# How an antibody Fv meets the loops and helix of a DUF5329 domain protein

The starting design is an antibody Fv, with a heavy chain (HC) and a light chain (LC), placed against a DUF5329 domain-containing protein from Duganella. No laboratory measurement stands behind what follows: the structures and the effects on binding are all computed predictions. Each antibody chain is numbered sequentially from its own first residue.

Target sequence: MRTTNILALSLALAFSTLATTASPALSAELPASSRAEIDTLLNRLGASGCQFSRNGSWYSSADARAHLTKKLNYLLEKKKLDGTEEFIKLGASSSSMSGKPYQVRCGDAQPMASQVWLTNELQAIRTKAAPAK

Starting design: VH: DVQLQESGPSLVKPSQTLSLTCSVTGDSVTSRGRSWIRKFPGNRLEYMGYVNPEGFTFYNPSLKSRISITRDTSKNQYYLDLNSVTTEDTATYYCANGSGKYWGQGTLVTVSA VL: DIVLTQSPATLSVTPGNSVSLSCRASQSIGNGLHWYQQKSHESPRLLIKAASTRVSGIPSRFSGSGSGTDFTLSINSVETEDFGMYFCQQTYNVLRTFGGGTKLEIK

How does this design sit? It straddles target loops around Gly49 and Cys106 to Asp108, and a helix that carries Trp117, Asn120 and Glu121. HC lies over the loops: the Gly33 backbone and the Tyr50 side chain each hydrogen-bond to target Asp108, Tyr50 also rests on Gly107, and Phe58 covers Gly49. LC reaches the helix with Gln27, Ser28 and above all Tyr92, which touches Met112, Trp117, Asn120 and Glu121. LC Val94 sits against Gly49, Cys50 and Cys106, and the LC Arg96 side chain hydrogen-bonds to the backbone of Cys106.

Each step below tests one or more swaps on the parent, meaning the best design so far.

## CDR-H1 and CDR-L3 over the target loops

What does HC R32K/LC V55L/LC V94M do, with one swap in CDR-H1, one in CDR-L2 and one in CDR-L3?

Result: The combination is expected to enhance affinity, and it becomes the new parent. LC Met94 keeps Val94's contacts with target Gly49, Cys50 and Cys106 and adds Gly107, probably because its side chain is longer. HC residue 32 only grazes Asp108 before and after, and LC residue 55 has no lasting contact. Position 94 is thus the likeliest source of the gain, though the swaps are not tested apart.

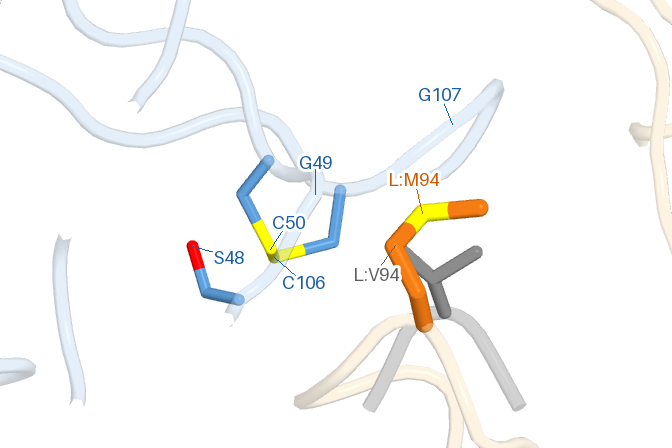
LC V94M beside target Ser48, Gly49, Cys50, Cys106 and Gly107, with the old side chain gray, the new one orange and the target blue. Here and below, any dashes link polar atoms that lie close in one sampled model; the text counts only contacts that most of the models share.

What if two neighbors in CDR-L3 change together, LC Y92L/N93Y?

Result: This pair is expected to reduce affinity severely, so the parent stays. In the parent, LC Tyr92 packs against target Met112, Trp117, Asn120 and Glu121, and hydrogen-bonds to Trp117 and Glu121. The altered design settles into no reliable pose, so its new contacts cannot be read. Leucine has neither an aromatic ring nor a polar group, which may be part of the problem, but N93Y could share the blame.

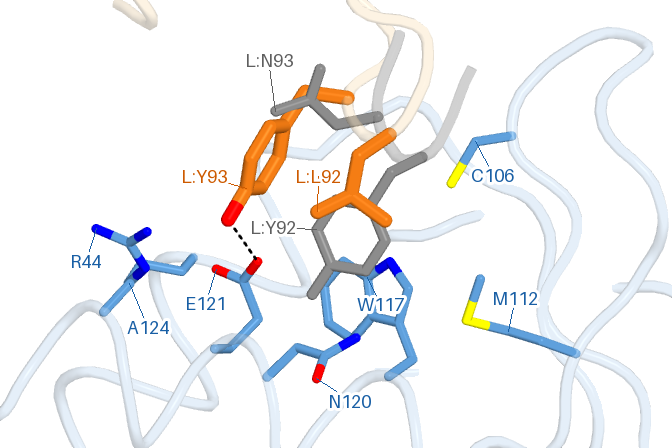
LC Y92L/N93Y near target Arg44, Cys106, Met112, Trp117, Asn120, Glu121 and Ala124.

Can the loops accept HC G33N/LC M94F, which puts a side chain on a glycine in CDR-H1 and an aromatic ring in CDR-L3?

Result: Affinity is expected to fall steeply, and the parent is kept. The parent has the HC Gly33 backbone bonded to target Asp108 and LC Met94 lying on Gly49, Cys50, Cys106 and Gly107. With both swaps, the model offers no dependable placement. Added bulk at either position may be hard to fit, and the step cannot say which matters more.

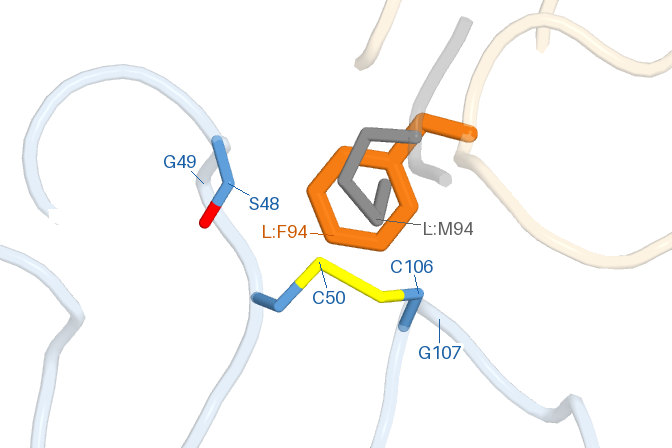
LC M94F near target Ser48, Gly49, Cys50, Cys106 and Gly107.

What follows from LC T91D/Y92F, an acid beside a tyrosine that loses only its hydroxyl?

Result: The prediction is a large loss of affinity, and the parent remains. LC Phe92 still packs on target Met112, Trp117, Asn120 and Glu121, but all of Tyr92's hydrogen bonds to Trp117 and Glu121 are gone. LC Asp91 now leans on Ala109, and LC Arg96 gains a salt bridge with Asp108, while HC Tyr50 loses its hydrogen bond there. The lost polar contacts plausibly outweigh the new ones, although T91D may contribute.

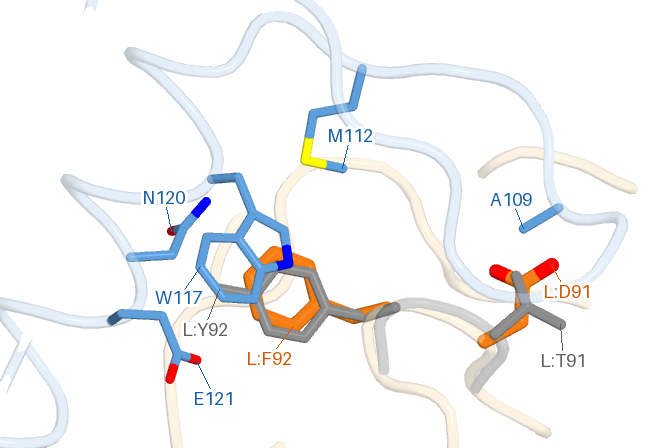
LC Y92F/T91D near target Ala109, Met112, Trp117, Asn120 and Glu121.

How does the parent respond to HC R34W/LC M94T, a large aromatic in CDR-H1 and a small polar residue in CDR-L3?

Result: A marked reduction in affinity is expected, and nothing is carried forward. LC Thr94 hydrogen-bonds to the backbone of target Ser48 and Gly49, yet packs only on Gly49, giving up Cys50, Cys106 and Gly107. Its smaller side chain probably covers less of the loops. HC residue 34 makes no lasting contact either way, so any effect of R34W is not visible at the interface.

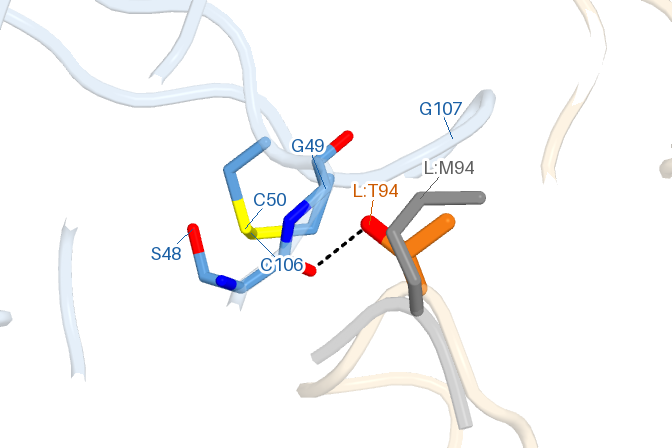
LC M94T near target Ser48, Gly49, Cys50, Cys106 and Gly107.

## The light chain between helix and loops

What changes with LC S28Q/I29H/R96F, two swaps in CDR-L1 and one in CDR-L3?

Result: The trio is expected to reduce affinity by a wide margin, so the parent stands. LC Gln28 still packs on target Asn120 but lacks Ser28's hydrogen bond to it. LC residue 29 merely brushes Met112 and Asn120 throughout. LC Phe96 packs on Cys106, but it cannot replace the hydrogen bond from Arg96's side chain to that residue's backbone. Lost polar contacts are a reasonable explanation, with no way to divide the blame.

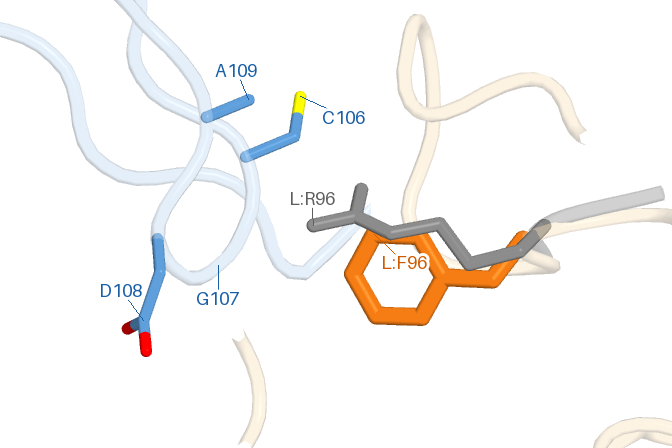
LC R96F near target Cys106, Gly107, Asp108 and Ala109.

Does LC G30H/T91F/R96H suit the same side of the interface?

Result: These swaps are expected to reduce affinity, and the parent is retained. There are gains: LC His30 packs on target Met112 and Asn120, where Gly30 only skims them, and LC Phe91 packs on Ala109. Against that, LC His96 has no lasting contact in place of Arg96's hydrogen bond to Cys106, and LC Ser28 no longer packs on Asn120. The shorter histidine may simply fail to reach, but the three effects remain entangled.

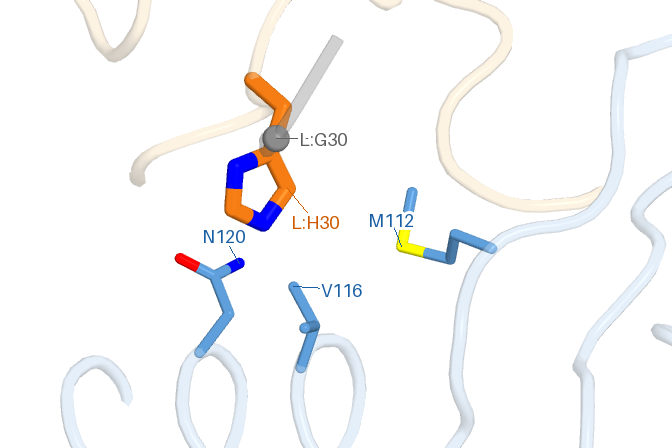
LC G30H near target Met112, Val116 and Asn120.

What of HC Y50D/LC Q27M/LC A50L, spread over CDR-H2, CDR-L1 and CDR-L2?

Result: Predicted affinity drops heavily, leaving the parent in place. Beforehand, HC Tyr50 packs on target Gly107 and bonds to Asp108, LC Gln27 bonds to Glu121 and packs on Ala124, and LC Ala50 just grazes Gln110. Afterward the pose is too uncertain to interpret. Placing HC Asp50 by target Asp108 would set two negative charges together, a likely handicap, though the other swaps may matter too.

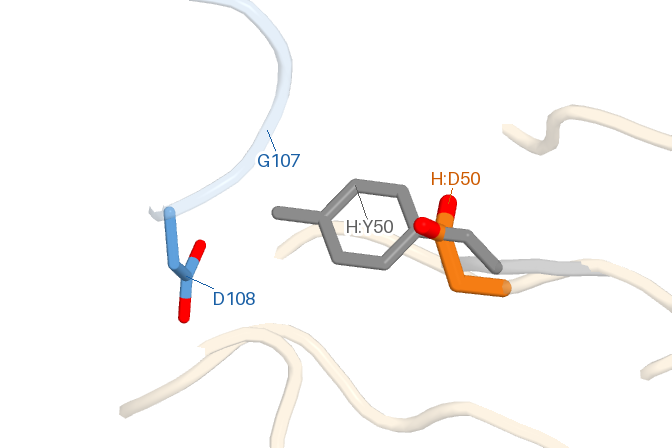
HC Y50D near target Gly107 and Asp108, with the variant laid onto the earlier design's pose.

## The heavy-chain loops around Asp108

Can HC F58Y/G98Q, in CDR-H2 and CDR-H3, improve on the parent?

Result: No; the pair is expected to reduce affinity. HC Gln98 does pack on target Asp108 and hydrogen-bonds to its backbone, the HC Ser99 backbone bonds to Asp108, and LC Arg96 forms a salt bridge with it. In exchange, HC Gly33 and Tyr50 lose their bonds to Asp108, and Tyr50 leaves Gly107. HC residue 58 has no lasting contact in either model. The new contacts around Asp108 seem to displace the old ones rather than add to them.

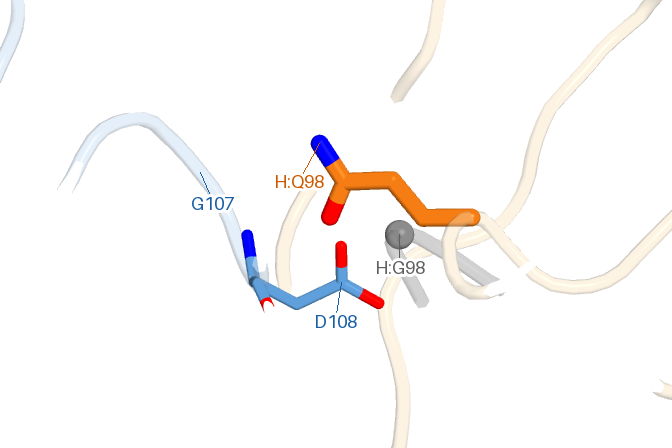
HC G98Q near target Gly107 and Asp108.

What does HC S99Y alone do in CDR-H3?

Result: It is expected to reduce affinity, so Ser99 stays. The contacts do not explain why: HC Tyr99 packs on target Asp108, which Ser99 barely meets, and HC Tyr50 gains a hydrogen bond to the Asp108 backbone.

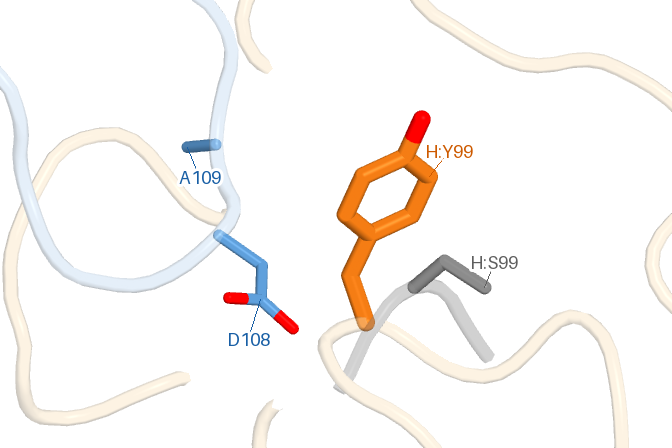
HC S99Y near target Asp108 and Ala109, with the old binder laid onto the new pose.

And HC G98K alone, a positive charge in CDR-H3 near an acidic target residue?

Result: Affinity is expected to be reduced greatly, and the parent keeps Gly98. That glycine lies only lightly against target Asp108. Opposite charges might suggest a salt bridge, but no trustworthy pose emerges to show one, so the cause stays open.

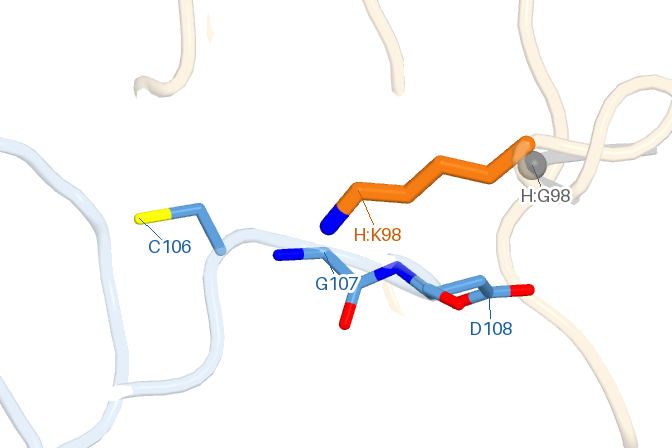
HC G98K near target Cys106, Gly107 and Asp108, with the variant laid onto the earlier design's pose.

## CDR-L3 and CDR-L1 on the helix

Can arginine stand in for tyrosine in CDR-L3, as LC Y92R alone?

Result: The swap is expected to reduce affinity drastically, and Tyr92 stays. LC Arg92 forms a salt bridge with target Glu121, hydrogen-bonds to the Trp117 backbone and packs on both residues, but it loses Met112 and Asn120. Nearby, LC Gln27 drops its bond to Glu121, and LC Ser28 its contacts with Asn120. Charge alone apparently does not replace an aromatic ring that also carries a polar group.

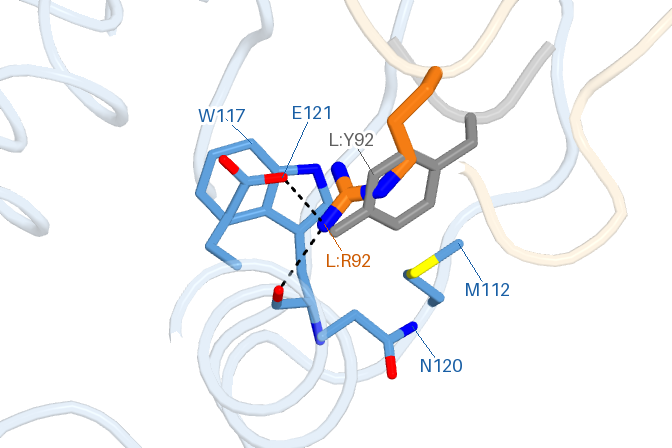
LC Y92R near target Met112, Trp117, Asn120 and Glu121.

What does LC G30F alone do in CDR-L1?

Result: It is expected to enhance affinity and becomes the new parent. LC Phe30 packs on target Met112, Val116 and Asn120, where Gly30 hardly touches the helix. LC Tyr92 gains a hydrogen bond to Asn120, and LC Ser28 now bonds to it through its backbone instead of its side chain. The HC Gly33 backbone bond to Asp108 disappears while one from HC Ser99 appears. A greasy ring against Met112 and Val116 is a plausible source of the gain.

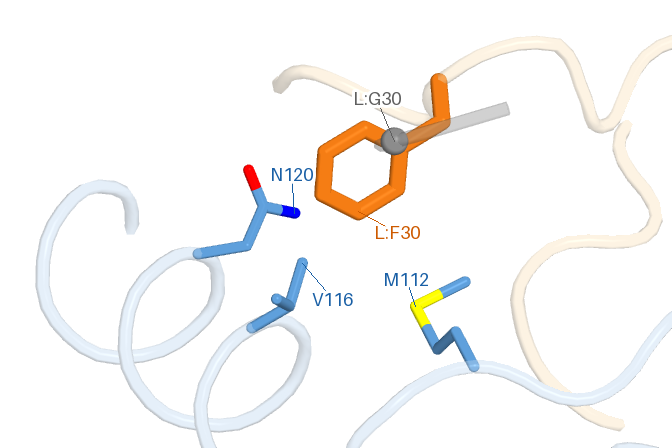
LC G30F near target Met112, Val116 and Asn120.

## CDR-H2 and CDR-L3 at the loop edge

How does the updated parent take HC Y50F/HC N52H/LC T91G?

Result: The set is expected to reduce affinity, so none of it is kept. HC Phe50 packs on target Gly107 just as Tyr50 does. HC His52 packs on Gln51 and hydrogen-bonds to the Gly49 backbone, a visible gain over Asn52. LC Gly91 still skims Ala109 but no longer Cys106. That small loss hardly accounts for the result, and the contacts leave it largely unexplained.

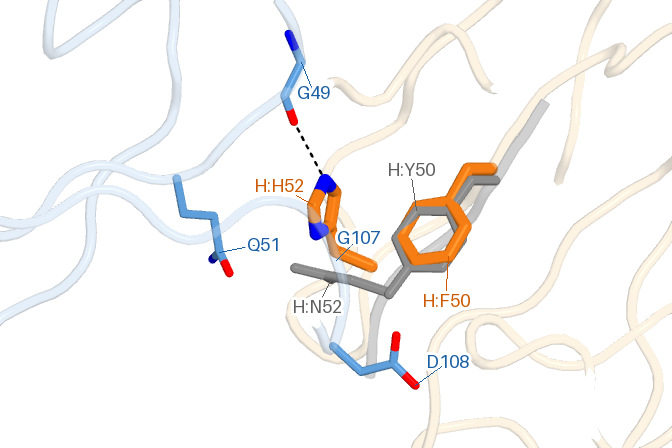
HC Y50F/N52H near target Gly49, Gln51, Gly107 and Asp108.

What happens with LC T91I/L95M, two swaps in CDR-L3?

Result: Together they are expected to enhance affinity, and both are carried forward. Their own contacts hardly change: LC residue 91 still grazes target Cys106 and Ala109, and LC residue 95 grazes Ser48. The visible gains are in HC, where Asn52 hydrogen-bonds to Gln51 and Phe56 packs on it. How the LC swaps lead to this is unclear, and neither can be credited alone.

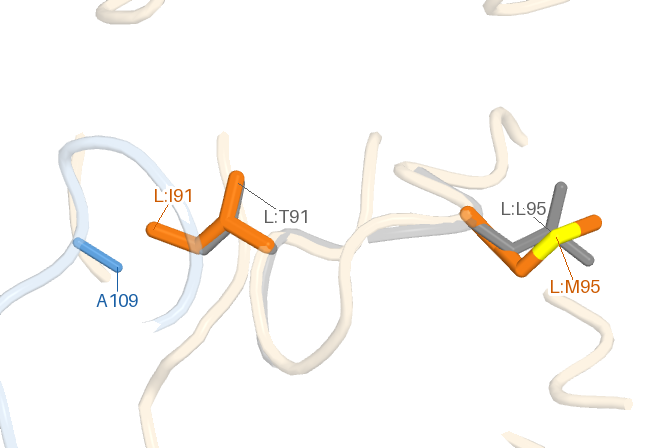
LC T91I/L95M near target Ala109.

This last parent is the best design overall, and its affinity is predicted to be far better than that of the start. It carries HC R32K and LC G30F/V55L/T91I/V94M/L95M.

Final design: VH: DVQLQESGPSLVKPSQTLSLTCSVTGDSVTSKGRSWIRKFPGNRLEYMGYVNPEGFTFYNPSLKSRISITRDTSKNQYYLDLNSVTTEDTATYYCANGSGKYWGQGTLVTVSA VL: DIVLTQSPATLSVTPGNSVSLSCRASQSIFNGLHWYQQKSHESPRLLIKAASTRLSGIPSRFSGSGSGTDFTLSINSVETEDFGMYFCQQIYNMMRTFGGGTKLEIK

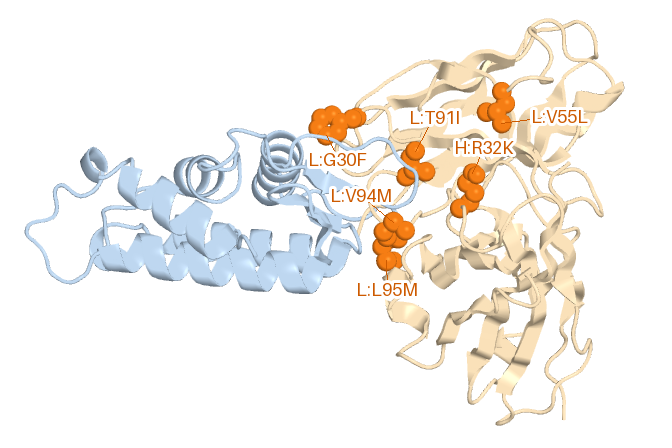
The whole final complex, with the target pale blue, the binder pale orange and the side chains that differ from the start as orange spheres.

## What this target wants from a binder

The predictions favor a light chain that grips the helix and covers the loops. LC position 92 is the clearest anchor: tyrosine combines a ring with polar contacts, and leucine, phenylalanine and arginine are all predicted to be far worse, with arginine the only one tested alone. LC position 30 favors phenylalanine against Met112 and Val116; histidine appears only in a losing combination.

At LC position 94, the predictions favor methionine, a flexible, greasy side chain, over phenylalanine or threonine. At LC position 96 they favor arginine, which bonds to the Cys106 backbone, over phenylalanine or histidine. Both lessons rest on combined swaps. So does the one for LC position 91, where isoleucine belongs to a winning pair, while aspartate, phenylalanine and glycine belong to losing sets.

On the heavy chain, tyrosine at position 50 suits Gly107 and Asp108, and an acid there looks unwise, though its replacements are never tested alone. In CDR-H3, the predictions favor keeping Gly98 and Ser99 small: lysine at 98 and tyrosine at 99 each lose alone. The broader caution is that a new contact with Asp108 is not enough, since several losing designs gain one.